Fitting a nanobody to 8-oxo-dGTP diphosphatase

How can one binder suit a surface where acidic, basic and oily side chains lie close together? Burying a charge costs it its water unless a partner compensates, while nonpolar groups need a close fit. This is the problem posed by our site on 8-oxo-dGTP diphosphatase from Bacillota.

The target sequence: MKSIQVVAAIIVDKNKIFVTQRGYGDFKGKWEFPGGKIEPGETPQEALIREIKEELLTTINIIDYITTIEYDYPQFHLSMQCYLCNIINGDLTLMVHSASAWEDISSLNNIDWLPADRLLIPFIQKRYNY

The starting nanobody: QVQLVESGGGLVQAGGSLRLSCAASGSISSIYLMGWYRQAPGKQRELVAAITDNGRTVYGDFVKGRFTISRGNAKNTVYLQMNSLSVEDTAVYYCAAREPPYRYDSERYWGQGTQVTVSS

Predicted complex (target, then binder):
């Protein structure tokens, strides 16, 4: 099974988390944390900053590593490194996603997540003492 | 499968301008985002500019209004107008293209690169 290495940004502002909806592909309409593949020669942090700039026109600061989610989709294994982030500048303009929202941390379970992204919710909530 | 051919690089004096072109061929109907990355010796490849098929643009922070990306009439060509060049802009400039979705089931296509050298 092919293994795919990705990074995801948990962008926080005033106890709310920025979440995005897929506009394309097999998971169109499902929600995810923004991010993407690590390219050859990049650190995970470099990849994340680049992906958020490309996808959201936004410069982020990486605050901390949260966890790595390992998940088996039918056709590939996903390894997703997840980082807590805040915004340096930019308006989170959607270049590729169909929708976005700022969600309360307590309400994250109510979102129709991609399967791997749902596994991250307990780790986010634990960090904030839920 | 997509092939990307860059042109327009070269030697230019600081303060000068260059215009880069990139032409895509092959299975181009699925290309959503085209753009330019650069890599200087000893540095990581970094985003310069990109443009979507509906005209939205993104620029690297170091650009600071000096460069403009645009798309040709047939949407298979992108241009990068580079003004007010400085020595720090010296790098190999790569054309790149992406298909949606971006997270794990699409690839980037890369050109061979074109050298831009800015002399002081």
């Amino acid at each position: 099974m092919k293994s795919i290495q990705v990074v995801a940004a948990i962008i926080v502002d005033k106890n709310k988390i920025f979440v995005t909806q897929r506009g394309y592909g097999d998971f169109k309409g499902k929600w995810e944390f923004p991010g993407g593949k690590i390219e050859p020669g990049e650190t995970p942090q470099e990849a994340l900053i680049r992906e958020i700039k490309e996808e959201l026109l936004t410069t982020i600061n990486i605050i901390d590593y949260i966890t790595t989610i390992e998940y088996d989709y039918p056709q590939f294994h996903l390894s997703m490194q997840c980082y807590l982030c805040n915004i340096i500048n930019g308006d989170l303009t959607l270049m590729v996603h169909s929708a976005s929202a700022w969600e309360d941390i307590s309400s994250l379970n109510n979102i129709d997540w991609l399967p791997a992204d749902r596994l991250l919710i307990p780790f986010i909530q634990k960090r904030y003492n839920y | 499968q997509v092939q990307l051919v860059e042109s327009g690089g070269g030697l230019v004096q600081a303060g000068g301008s260059l215009r880069l072109s990139c032409a895509a061929s092959g299975s181009i109907s699925s290309i959503y985002l085209m753009g330019w990355y650069r890599q200087a010796p000893g540095k990581q490849r970094e985003l310069v500019a990109a443009i979507t098929d509906n005209g939205r643009t993104v620029y690297g922070d170091f650009v600071k209004g000096r460069f403009t990306i645009s798309r040709g009439n047939a949407k298979n060509t992108v241009y990068l107008q580079m003004n007010s060049l400085s020595v720090e802009d010296t790098a190999v400039y790569y054309c790149a293209a992406r298909e949606p979705p971006y997270r794990y089931d699409s690839e980037r296509y890369w050109g061979q690169g074109t050298q831009v050298t800015v002399s002081s």

All structures and outcomes here are computed, and no binding has been measured. Residues are numbered sequentially along each chain, without an antibody scheme. Each variant edits the running best, initially the starting nanobody, in its binding loops, CDR1 to CDR3.

What happens with Y32->L + R56->G, in CDR1 and CDR2? Prediction: the pair is expected to diminish binding. Beforehand, binder Y32 rests against target V96, and binder R56 hydrogen-bonds to the target's L94 backbone while lying along M95. The variant cannot be placed reliably, so neither edit can be singled out.

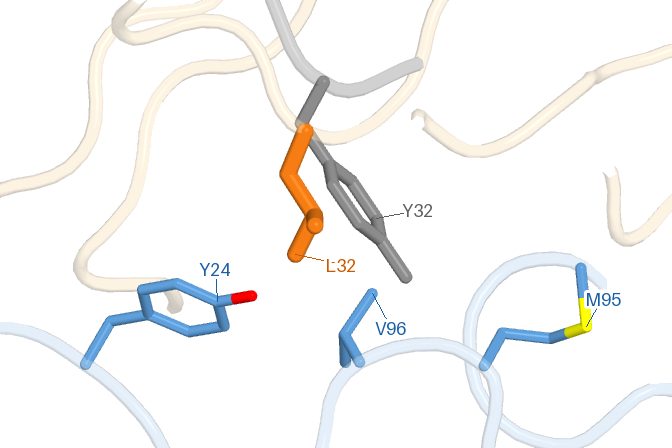
Y32->L near target Y24, M95 and V96, with the old side chain gray, the new one orange and target residues blue. Each close-up shows one of several predicted models, with close polar atoms joined by dashes; a bond that most other predictions lack is treated as absent in the text.

How does T52->M + R56->L fare, with both edits in CDR2? Prediction: computed affinity decreases. Binder T52 only grazes target M95, and leucine lacks the hydrogen-bonding side chain of binder R56. That loss may matter, but the modelled placement is again uncertain.

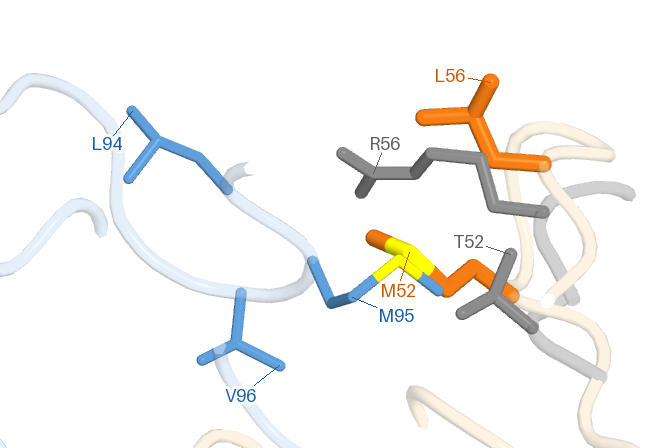
T52->M + R56->L beside target L94, M95 and V96.

What about Y59->V + Y104->W, in CDR2 and CDR3? Prediction: the score is essentially unchanged, and the starting design stays. Binder Y104 touches target F27 and F76, and tryptophan also reaches I4, R22, Y73, L78 and L114. Valine loses a faint touch on target K53, and binder Q44 loses a hydrogen bond. Broader contact need not mean a better design.

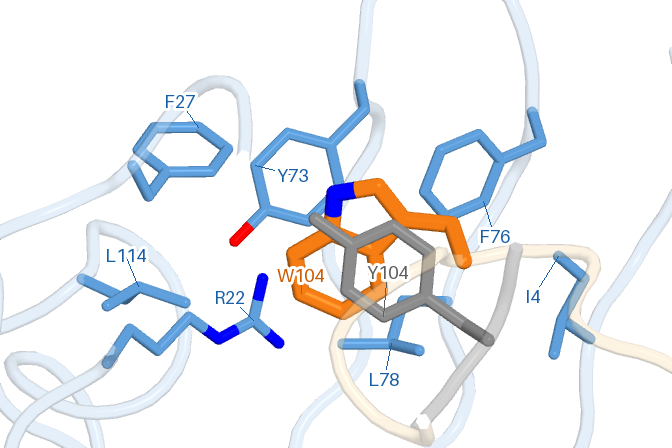
Y104->W among target I4, R22, F27, Y73, F76, L78 and L114.

Does removing a CDR3 hydroxyl with Y102->F matter? Prediction: modelled affinity holds about level, and the edit is not kept. The ring trades glancing contact with target E55 and V96 for packing against R22, Y24 and G25, apparently an even exchange.

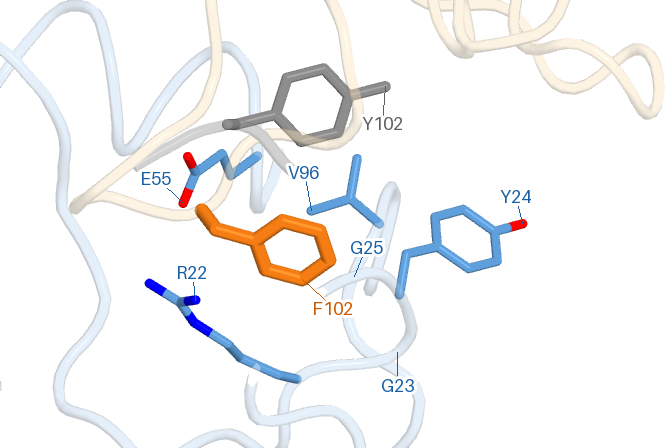
Y102->F with target R22, Y24, G25, E55 and V96.

What do two acids do, N54->D + Y104->E? Prediction: this variant is superior by the score and becomes the running best. Binder E104 gives up target F27 but forms a salt bridge with R22 and packs against F76 and L78, despite the target's nearby E32. Binder position 54, in CDR2, has no stable contact either way, so the bridge is a likely but unproven cause.

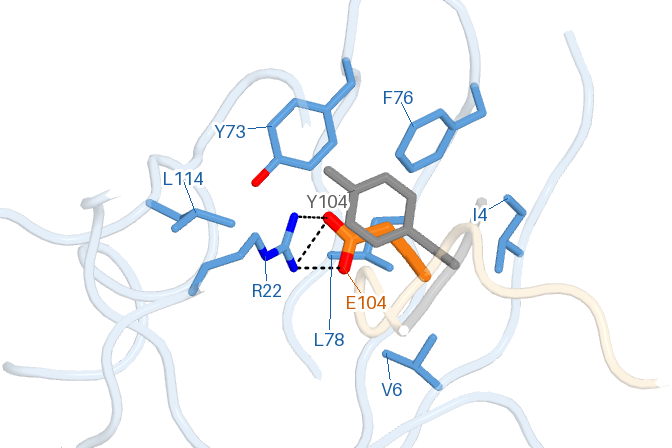
Y104->E near target R22, F76 and L78.

What follows from R103->P in CDR3? Prediction: modelled affinity decreases. Binder R103 forms salt bridges with target E32 and D117 and a hydrogen bond to the F33 backbone. Proline keeps none of these, and its rigid ring may also reshape the loop.

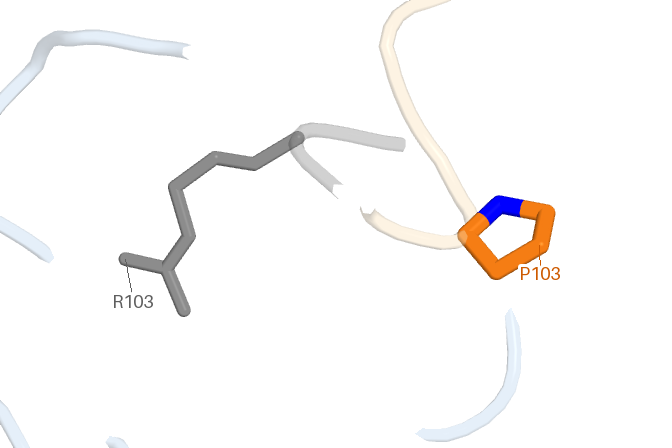
R103->P, with the old binder laid onto the new pose and no target residue near enough to draw.

Where does T57->A + E104->Q lead? Prediction: the result is inferior by the score. Glutamine reduces the salt bridge with target R22 to a hydrogen bond, while alanine in CDR2 drops light contacts with target L57 and M95. Binder R56 also loses its bond to the target's M95 backbone. Either edit could contribute.

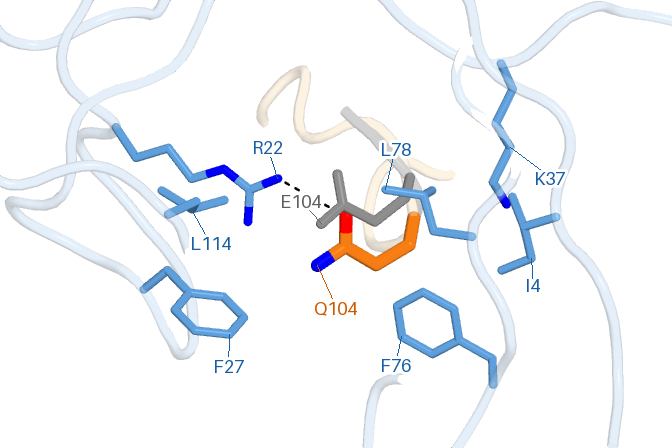
E104->Q near target I4, R22 and F76.

How is a larger CDR1 ring received, Y32->W? Prediction: it is expected to boost binding and joins the running best. Tyrosine touches target Y24 and V96 and bonds to the M95 backbone, whereas tryptophan lies against M95 and V96. Its broad face plausibly suits this nonpolar patch. Other contacts shift too: binder L33 now meets target E54, and binder R103 loses its bridge to target E32.

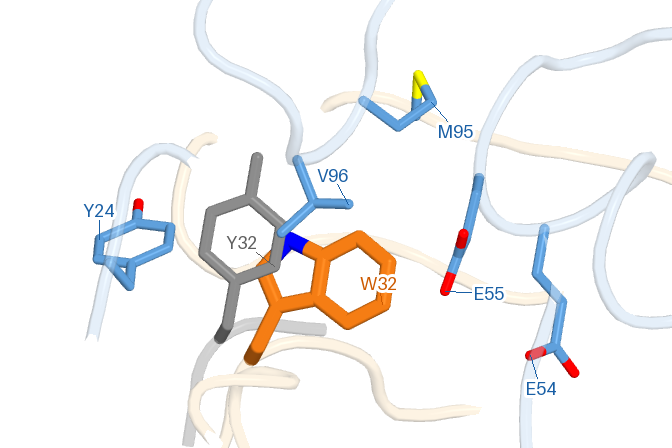
Y32->W beside target Y24, M95 and V96.

What if a positive charge moves from CDR3 to CDR1, through L33->K + R98->S? Prediction: computed affinity decreases sharply. Binder K33 pairs with target E54, but serine abandons the bridges that binder R98 makes to target E51, E54 and E55. Binder R108 loses target E51 as well. The new lysine seems a poor substitute for that network.

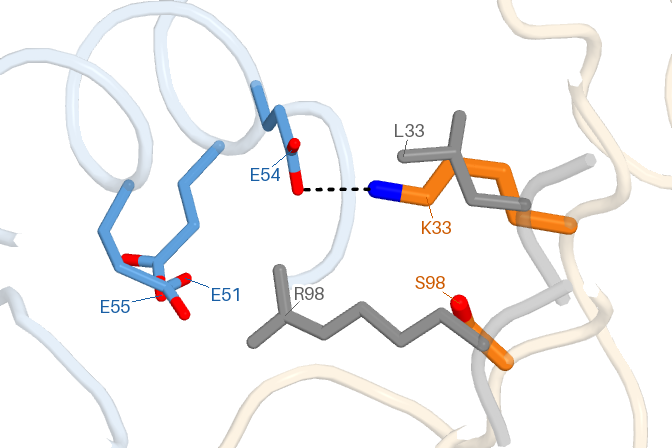
L33->K + R98->S with target E51, E54 and E55.

What should we expect of R56->S + E104->Q? Prediction: by the score, it is far inferior. Serine loses the hydrogen bonds to the target's L94 and M95 backbone, and glutamine keeps target F76 but loses R22 and L78. The design probably suffers from loosening at separate points.

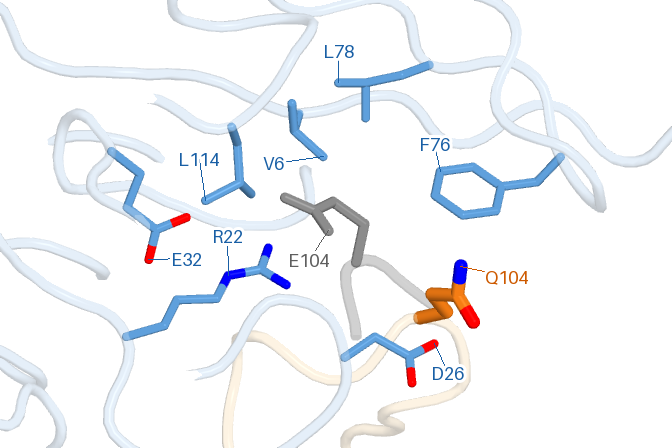
E104->Q near target R22, E32, F76 and L78.

And L33->K + T57->F? Prediction: these edits are expected to diminish binding greatly. Beforehand, binder L33 sits against target E54 and binder T57 brushes target L57. No dependable arrangement emerges for the variant, so contacts cannot explain the drop.

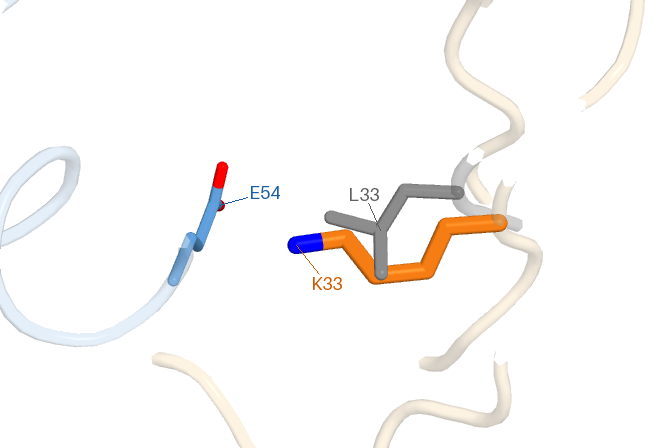
L33->K beside target E54.

How does R56->I + R98->K compare? Prediction: modelled affinity decreases steeply. Isoleucine retains packing against target M95 but cannot make the arginine's hydrogen bonds to the backbone there. Lysine holds target E51 and E55 and releases E54. This variant alone cannot separate the two losses.

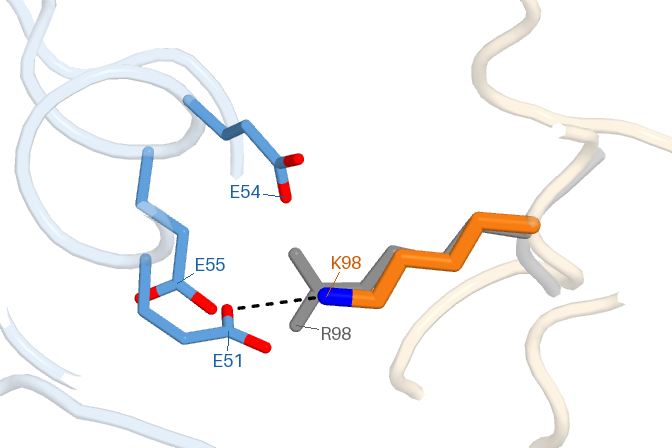
R98->K facing target E51, E54 and E55.

What comes of R56->G + Y102->F? Prediction: expected affinity shows a large decrease. Glycine forfeits the backbone bonds to target L94 and M95, while phenylalanine packs against target R22, Y24 and G25, without the earlier backbone bond to R22. Since Y102->F alone is about neutral in the starting design, suspicion falls on losing binder R56.

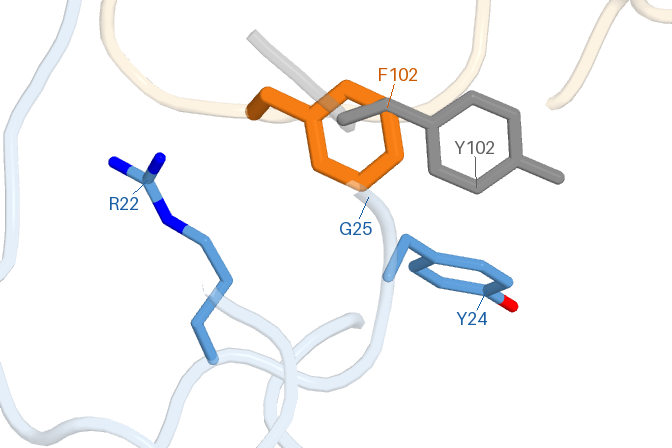
Y102->F against target R22, Y24 and G25.

What does T52->I + R98->K do? Prediction: computed affinity increases, and both edits enter the running best. Isoleucine turns a marginal touch on target M95 into packing, and lysine again bridges target E51 and E55. Binder E107 gains a bridge to target K37, though binder R56 loses its bond to target M95. Lysine is thus tolerable here, which suggests that R56->I drives the earlier drop.

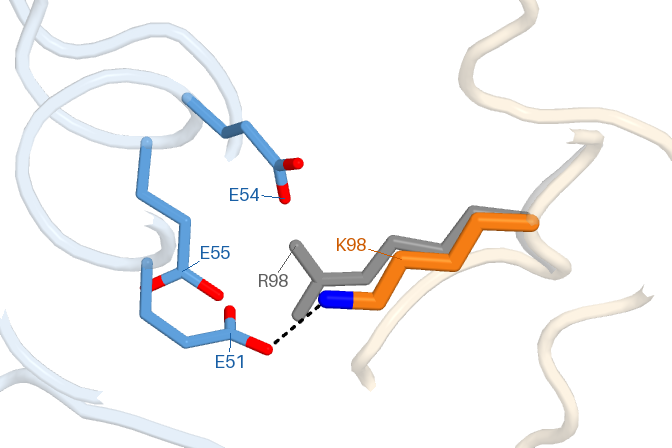
R98->K with target E51, E54 and E55.

What is the effect of V58->I + E104->I, in CDR2 and CDR3? Prediction: the pair is expected to boost binding and is carried forward. Binder I58 adds target E54 and M95 to valine's contacts with K53 and L57. Binder I104 surrenders the bridge to target R22, but escapes the like charge of E32 and nestles among F27, Y73, F76 and L114. Better nonpolar fit at either position may explain the gain.

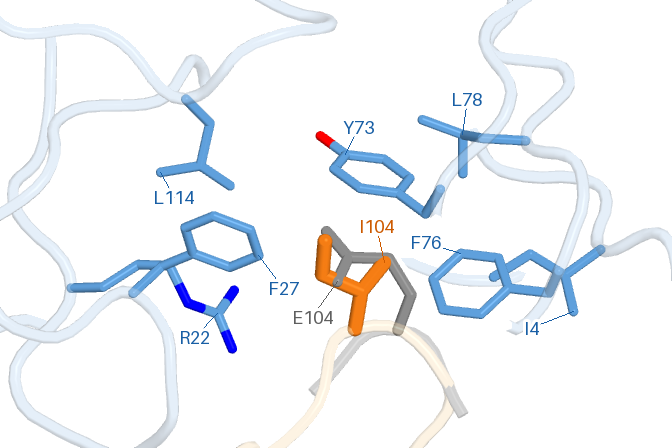
E104->I among target R22, F27, Y73, F76 and L114.

The overall best carries Y32->W + T52->I + N54->D + V58->I + R98->K + Y104->I. It is far superior to the start by the score, and its interface is predicted with confidence.

Its sequence: QVQLVESGGGLVQAGGSLRLSCAASGSISSIWLMGWYRQAPGKQRELVAAIIDDGRTIYGDFVKGRFTISRGNAKNTVYLQMNSLSVEDTAVYYCAAKEPPYRIDSERYWGQGTQVTVSS

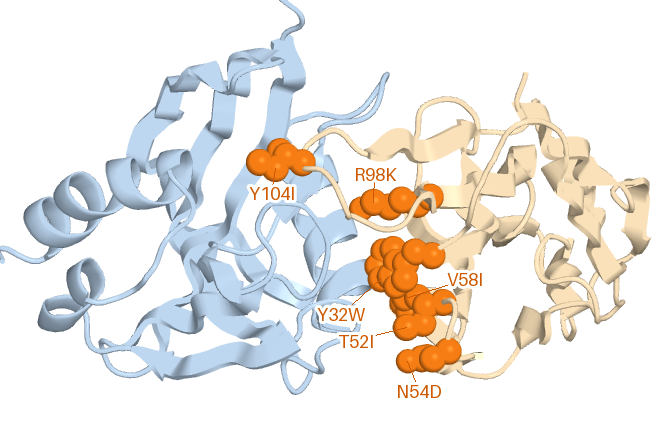
The final complex, with the target pale blue, the binder pale orange and side chains that differ from the start as orange spheres.

So what does this target want? The predictions favor nonpolar cover around target L57, M95 and V96, supplied by binder W32, I52 and I58, although only the tryptophan is tested alone. Beside that patch they favor binder R56, which reaches the target's L94 backbone. Every variant replacing it fares worse, always alongside another edit.

Opposite the target's E39, E51 and E54, they favor positive charge, from lysine or arginine at binder position 98 together with binder R108. At binder position 104, the best design places a compact hydrophobe among the target's aromatic rings, though glutamate paired with target R22 also serves. The variant with tryptophan there gains nothing, and those with glutamine lose ground. The predictions also argue against proline at binder position 103 and, less directly, against lysine at 33 or serine at 98.